User: The target is an HTH lysR-type domain-containing protein from Klebsiella pneumoniae.

Target sequence: MSPFSRFAHYFIAVARCGSLRRAAEQLHISASAINRQILQAEEAFGTPLFERLPEGLRMTTAGELLYDNLLRWQRSFARRGRNSMSCRG

Starting nanobody, numbered sequentially: QVQLQESGGGLVQSGGSLRLSCAASRNNVRINIMGWYRQAPGNQRELVASIIGDELTGYVDSVKGRFTISRDIAENTVYLQMNSLNPEDTAVYYCKGLVIRRSSAYDYWGKGTQVTVSS

The two are predicted to dock like this:
């Protein structure tokens, strides 16, 4: 899995789960690994992609725009699964 | 307001290599995602490779292992190293930049550069 595809999976999982912990459980990796990827992307973007709320994480407007673009790119890479992650936030 | 300019296309023999470059007209505009697309005659434009920052790279299966995308953030330039070229790689190659600013997303496209791989 390419770094871009890995990041896309991590970002989408956090967006859908609304929580680093639940995304980590879904992906079977550490929450710190996901958080590191998110922070790297926020630094590269120069703006937050998530905001912290008492009930969890929510995408910023920039995060929502990235989410839509990542879904399009995910379809463009030769990947069989489409909606294999599901979380209730 | 951002203009993208590709260079490095041309004619090459099968098995050969080319390096494409794409420079942005302004270094002070943060381009959040850069990528390479290609369009062969009679086909739709398709994604080839993309990059976020300078480390988060991705490729379509048909070029994986042969093509490498890289980026110089300071020069606001993206590259595509194409090795082991074959005739199926013949296409016009386009650079794309996605800019997310405030609440809007803007796509910028280069004019394209022809890559022709002879058998």
């Amino acid at each position: 899995m390419s770094p871009f595809s890995r990041f896309a999976h991590y970002f989408i999982a956090v967006a859908r789960c609304g929580s680093l912990r639940r995304a980590a459980e879904q992906l079977h990796i550490s929450a710190s690994a996901i958080n590191r990827q998110i922070l790297q992307a926020e630094e590269a973007f120069g703006t937050p992609l998530f905001e912290r709320l008492p009930e969890g994480l929510r995408m910023t407007t920039a995060g929502e725009l990235l989410y839509d673009n990542l879904l399009r790119w995910q379809r463009s890479f030769a990947r069989r699964g489409r909606n294999s992650m599901s979380c209730r936030g | 307001q951002v203009q993208l300019q590709e260079s490095g296309g041309g004619l090459v023999q099968s098995g050969g290599s080319l390096r494409l470059s794409c420079a942005a007209s302004r270094n002070n505009v943060r381009i959040n995602i850069m990528g390479w697309y290609r369009q062969a005659p009679g086909n739709q434009r398709e994604l080839v490779a993309s990059i976020i920052g300078d480390e988060l790279t991705g490729y379509v299966d048909s070029v994986k292992g042969r093509f490498t995308i890289s980026r110089d953030i300071a020069e606001n330039t993206v590259y595509l190293q194409m090795n082991s070229l074959n005739p199926e790689d013949t296409a016009v190659y386009y650079c794309k930049g996605l800019v997310i600013r405030r609440s809007s997303a803007y796509d910028y496209w280069g004019k394209g550069t022809q890559v022709t791989v002879s058998s």

Model: Every structure and binding outcome here is computed; none is measured.

User: The binder's Leu56, in CDR2, rests against target Phe7. If L56M were the only difference, would binding stay the same?

Model: No, predicted binding increases. Met56 keeps Phe7 and adds target Gln40 and Ala41, probably because its longer, flexible side chain reaches further. This variant becomes the baseline.

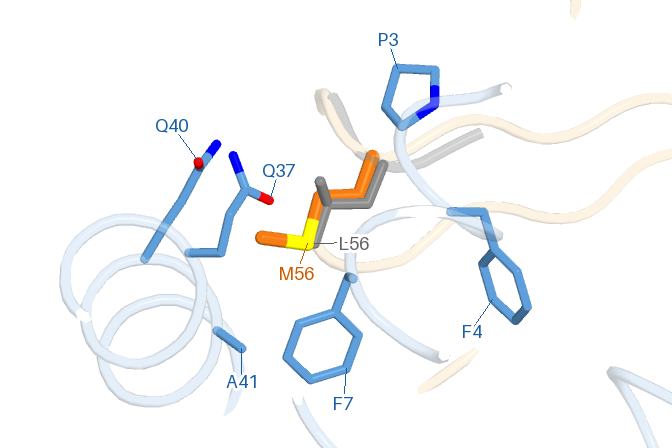
L56M near target Phe7, Gln40 and Ala41, with the old side chain gray, the new one orange and target residues blue. Throughout, dashed lines are the polar contacts of just the one model drawn; the discussion ignores those that don't recur across predictions.

User: Asn32 in CDR1 lies against target Phe45, and Thr57 in CDR2 shares a backbone hydrogen bond with target Phe4. Does N32L+T57R weaken or strengthen the grip?

Model: It weakens the predicted grip greatly. No reliable bound arrangement emerges, so neither swap can be singled out. The baseline stays.

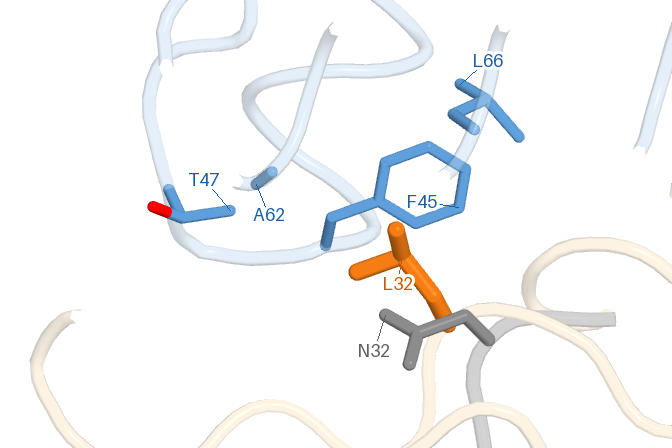
N32L with target Phe45, Thr47, Ala62 and Leu66.

User: Ile100 in CDR3 nestles against target Ala62, Leu65 and Leu66. Does I100T leave affinity intact?

Model: No, predicted affinity drops, and the swap is discarded. Thr100 hydrogen-bonds to the target's Phe45 backbone but gives up all three nonpolar contacts, while other contacts rearrange. That greasy patch likely suits a larger hydrophobic side chain.

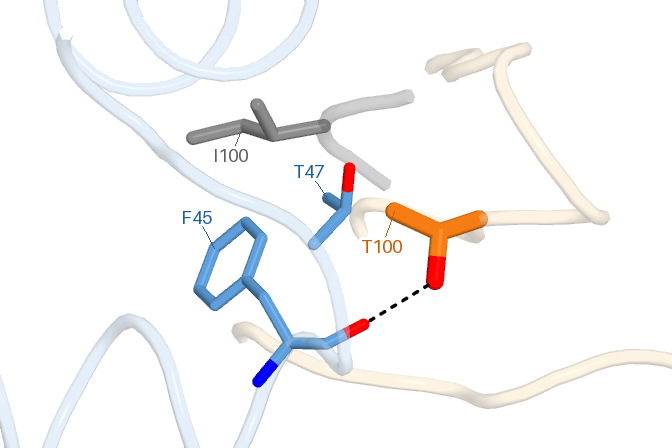
I100T near target Phe45 and Thr47, with the old binder laid onto the new pose.

User: Asn32 touches target Phe45, and Ser50 in CDR2 touches target Phe4 and Trp73. Does the N32G+S50N variant hold on more tightly?

Model: Seemingly yes, by a large predicted margin, making it the new baseline. Gly32 only grazes target Ala44 and Phe45, and Asn50 keeps Phe4. The binder's Ile33 now meets Phe45, and its Arg30 shifts its hydrogen bonding to the target's Glu43 backbone. Glycine may let CDR1 settle better, though this pair cannot separate the swaps.

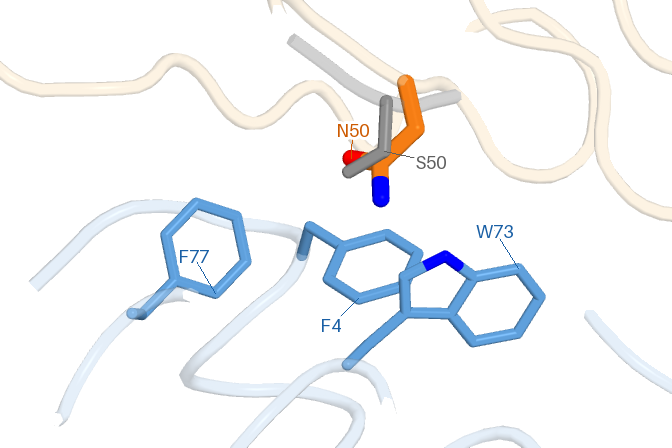
S50N with target Phe4, Trp73 and Phe77.

User: Gly58 in CDR2 skims target Ser2 and Phe4, while Ile100 contacts target Phe45, Ala62, Leu65 and Leu66. With G58R+I100P, would binding stay the same?

Model: No, predicted binding falls sharply, with no dependable pose, so the baseline stands. Arginine might crowd the interface, or proline might distort CDR3; either could be responsible.

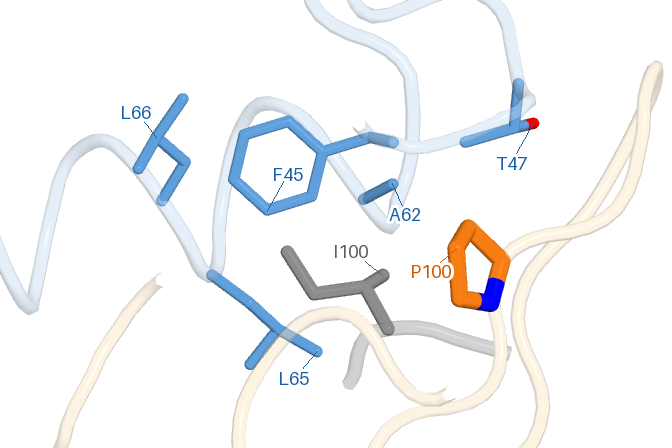
I100P with target Phe45, Ala62, Leu65 and Leu66.

User: Tyr59 in CDR2 has no lasting target contact, and Ser103 in CDR3 brushes target Thr61 and Leu65. Does Y59V+S103N weaken or strengthen the grip?

Model: Neither, the predicted grip is essentially unchanged, and neither swap is kept. Val59 grazes target Phe77 and Asn103 rests on Thr61, additions apparently too small to matter.

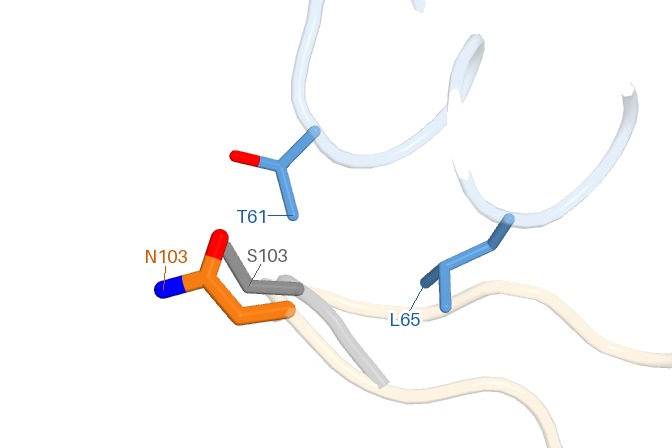
S103N with target Thr61 and Leu65.

User: Ile33 in CDR1 sits against target Phe4 and Phe45, and Gly53 in CDR2 just reaches target Ala44. Does I33V+G53S leave affinity intact?

Model: Yes, predicted affinity is intact, and the baseline stays. Val33 retains both rings and also meets target Trp73, while Ser53 skims target Gln40. Valine, also branched and nonpolar, seems an adequate stand-in.

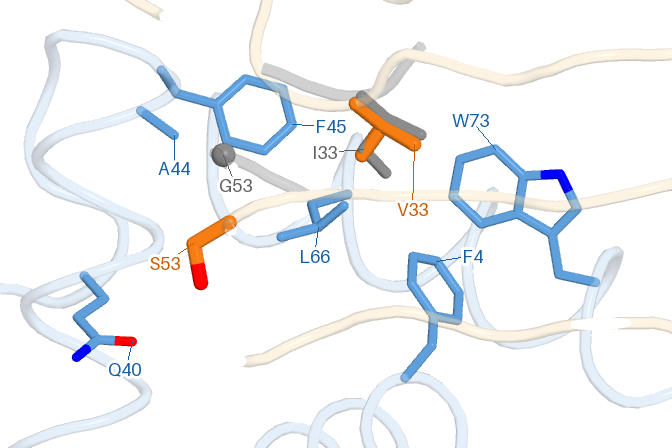
I33V+G53S with target Phe4, Gln40, Phe45 and Trp73.

User: Arg30 in CDR1 forms a salt bridge with target Glu43, hydrogen-bonds to its backbone, and touches target Phe45 and Gly46. Glu55 in CDR2 hydrogen-bonds to target Gln40. Does R30K+E55V hold on more tightly?

Model: Seemingly not; its modelled grip stays similar, so it is set aside. Lys30 keeps everything but the salt bridge, and Val55 merely brushes target Pro3 and Gln40. The lost polar links may contribute little, since water competes for such partners.

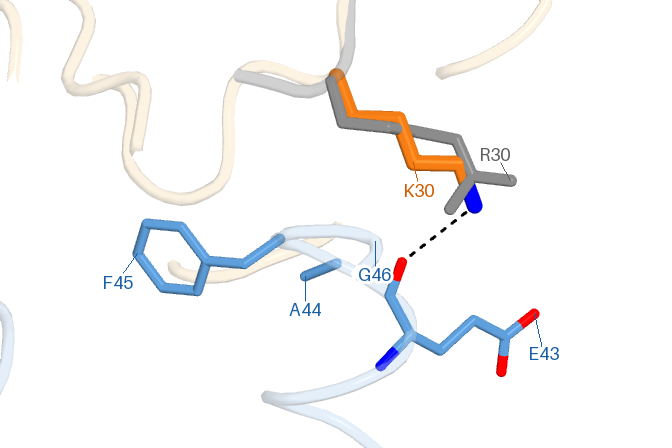
R30K with target Glu43, Phe45 and Gly46.

User: Gly32 grazes target Ala44 and Phe45, and Glu55 bonds to target Gln40. Would G32A+E55R leave binding the same?

Model: No, predicted binding decreases greatly, and the baseline stays. Ala32 presses on Phe45 and Arg55 hardly reaches target Pro3. The binder's Ile33, Ile52 and Met56 lose target Phe4, Ala41 and Pro3, respectively. Even a methyl at 32 may displace the binder, although the charge reversal at 55 could also contribute.

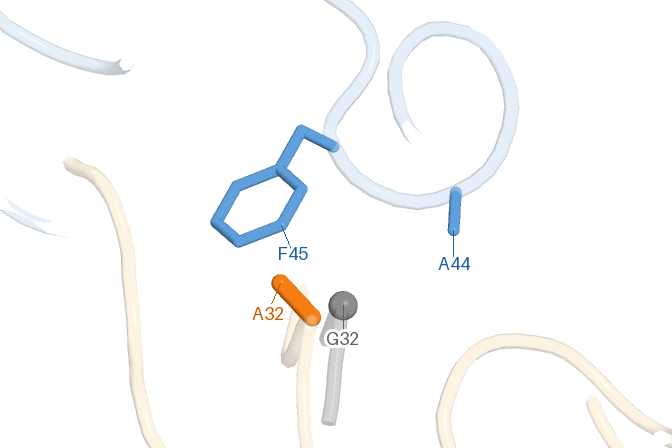
G32A with target Ala44 and Phe45.

User: Gly32 has those same light contacts, and Thr57 has its backbone bond to target Phe4. Does G32L+T57N weaken or strengthen the grip?

Model: It weakens the predicted grip greatly and is dropped. Asn57 preserves the backbone bond. Leu32 lies on target Phe45, while the binder's Ile33 loses that ring and its Arg30 loses the bond to target Glu43's backbone. Suspicion again falls on a side chain at 32, without isolating it.

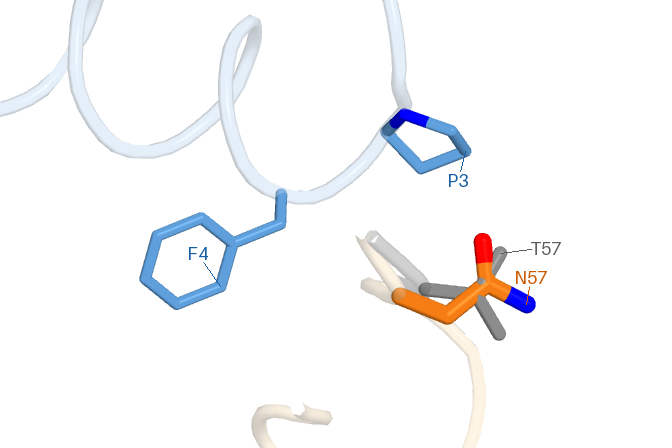
T57N with target Pro3 and Phe4.

User: Glu55 bonds to target Gln40, and Thr57 to the target's Phe4 backbone. Does E55Q+T57M leave affinity intact?

Model: Yes, predicted affinity holds, and the baseline is unchanged. Gln55 only skims target Pro3 and Gln40. Met57 adds contact with Pro3 and keeps the main-chain bond, which evidently does not require threonine.

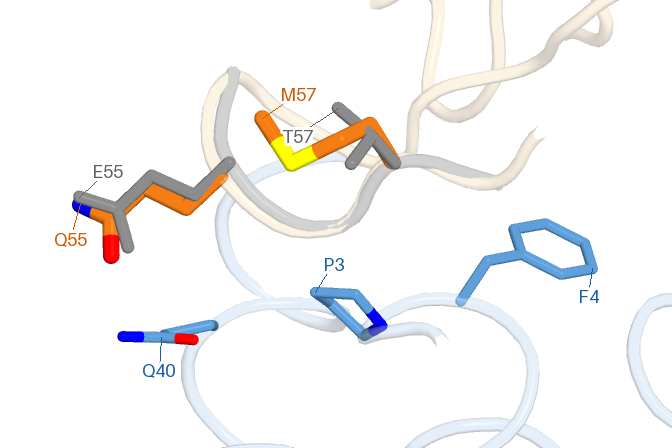
E55Q+T57M with target Pro3, Phe4 and Gln40.

User: Ile52 in CDR2 contacts target Phe4, Phe7 and Ala41, and Ser103 brushes target Thr61 and Leu65. Does I52L+S103Y hold on more tightly?

Model: Seemingly yes; predicted binding improves, and this becomes the baseline. Leu52 keeps the same partners and Tyr103 lies against Thr61. The binder's Asn50 gains target Phe77 and Met56 gains target Gln37, though Glu55 loses its Gln40 bond and Ile100 loses Leu65. Leucine's shape or tyrosine's broad ring may fit better; the credit cannot be divided.

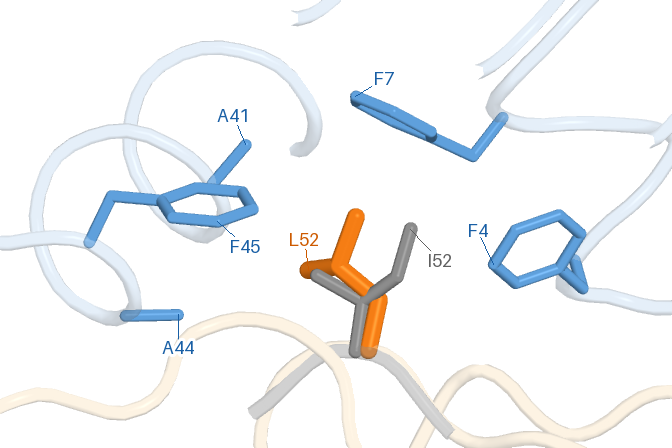
I52L with target Phe4, Phe7 and Ala41.

User: Arg101 in CDR3 scarcely touches target Ala62. If R101S were the only difference, would binding stay the same?

Model: Yes, predicted binding is about the same, so Arg101 stays. Ser101 only grazes target Thr47 and Ala62, suggesting a peripheral position.

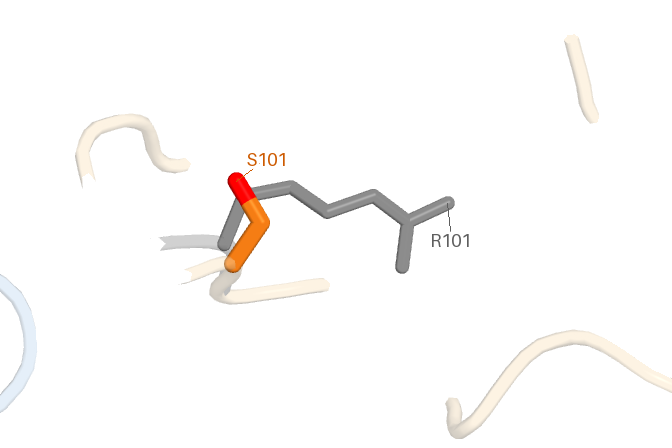
R101S, with no target residue close enough to be drawn.

User: Asn50 rests on target Phe4 and Phe77. Does N50S weaken or strengthen the grip?

Model: Neither, in the prediction, so Asn50 remains. Ser50 keeps Phe4 and hydrogen-bonds to target Trp73, while the binder's Ile33, Tyr37 and Leu98 lose that tryptophan. This tolerance suggests that glycine drove the earlier N32G+S50N gain, though the background now differs.

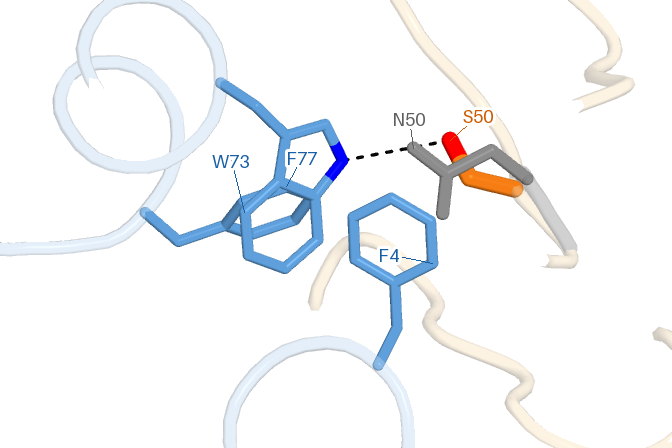
N50S with target Phe4, Trp73 and Phe77.

User: Arg30 has its two polar links to target Glu43 and touches target Phe45 and Gly46. Does R30L leave affinity intact?

Model: Yes, predicted affinity is intact, and the baseline stays. Leu30 retains only Phe45, so the Glu43 links appear dispensable.

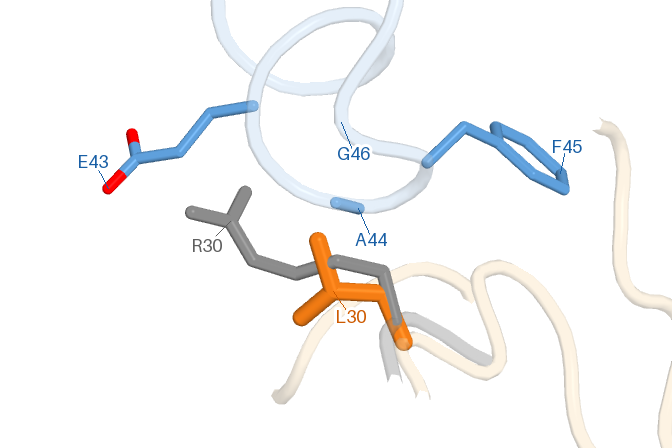
R30L with target Glu43, Phe45 and Gly46.

User: Starting from those same Arg30 contacts, does R30G hold on more tightly?

Model: Seemingly not; its predicted grip stays similar, and Arg30 remains. Gly30 just brushes target Ala44 and Phe45. Despite arginine's contacts, this position seems to need no side chain at all.

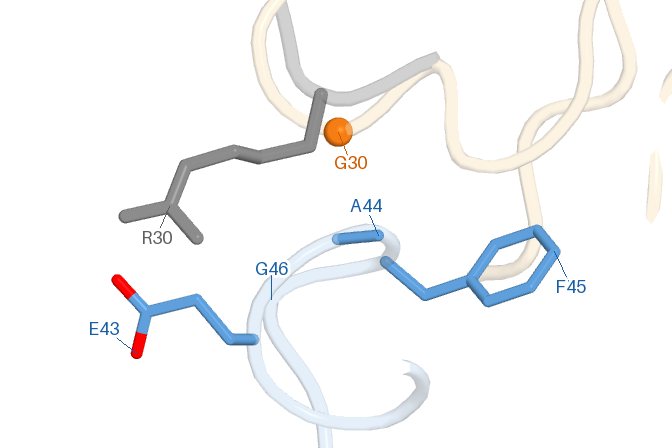
R30G with target Glu43, Ala44, Phe45 and Gly46.

User: Which design comes out best, and what does this target want?

Model: The best carries N32G+S50N+I52L+L56M+S103Y and is predicted to bind far better than the start, with a confidently modelled interface.

Final sequence: QVQLQESGGGLVQSGGSLRLSCAASRNNVRIGIMGWYRQAPGNQRELVANILGDEMTGYVDSVKGRFTISRDIAENTVYLQMNSLNPEDTAVYYCKGLVIRRYSAYDYWGKGTQVTVSS

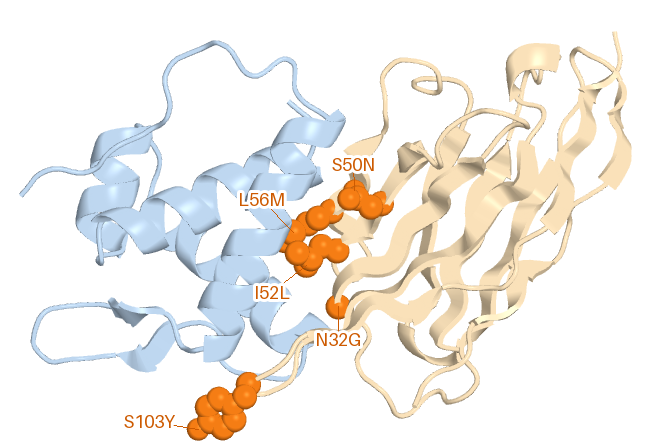
The whole final complex, target pale blue and binder pale orange, with side chains that differ from the start as orange spheres.

The predictions favor nonpolar coverage of the target's Phe4, Phe7, Phe45 and Trp73, supplied by the binder's Ile33, Leu52, Met56 and Leu98. They favor long, flexible methionine at 56 and hydrophobic isoleucine at 100, facing target Ala62 and Leu66. Binder position 57 pairs with the target's Phe4 backbone and accepts threonine or methionine. Glycine looks best at 32, and Tyr103 against target Thr61 is supported only together with Leu52.

Binder positions 30 and 101 are permissive, 50 takes serine or asparagine, and the bond from 55 appears optional. The predictions argue against threonine at 100 and side chains at 32. Arginine at 55, 57 or 58, asparagine at 57 and proline at 100 also warrant caution, although each appears only in an unfavorable pair.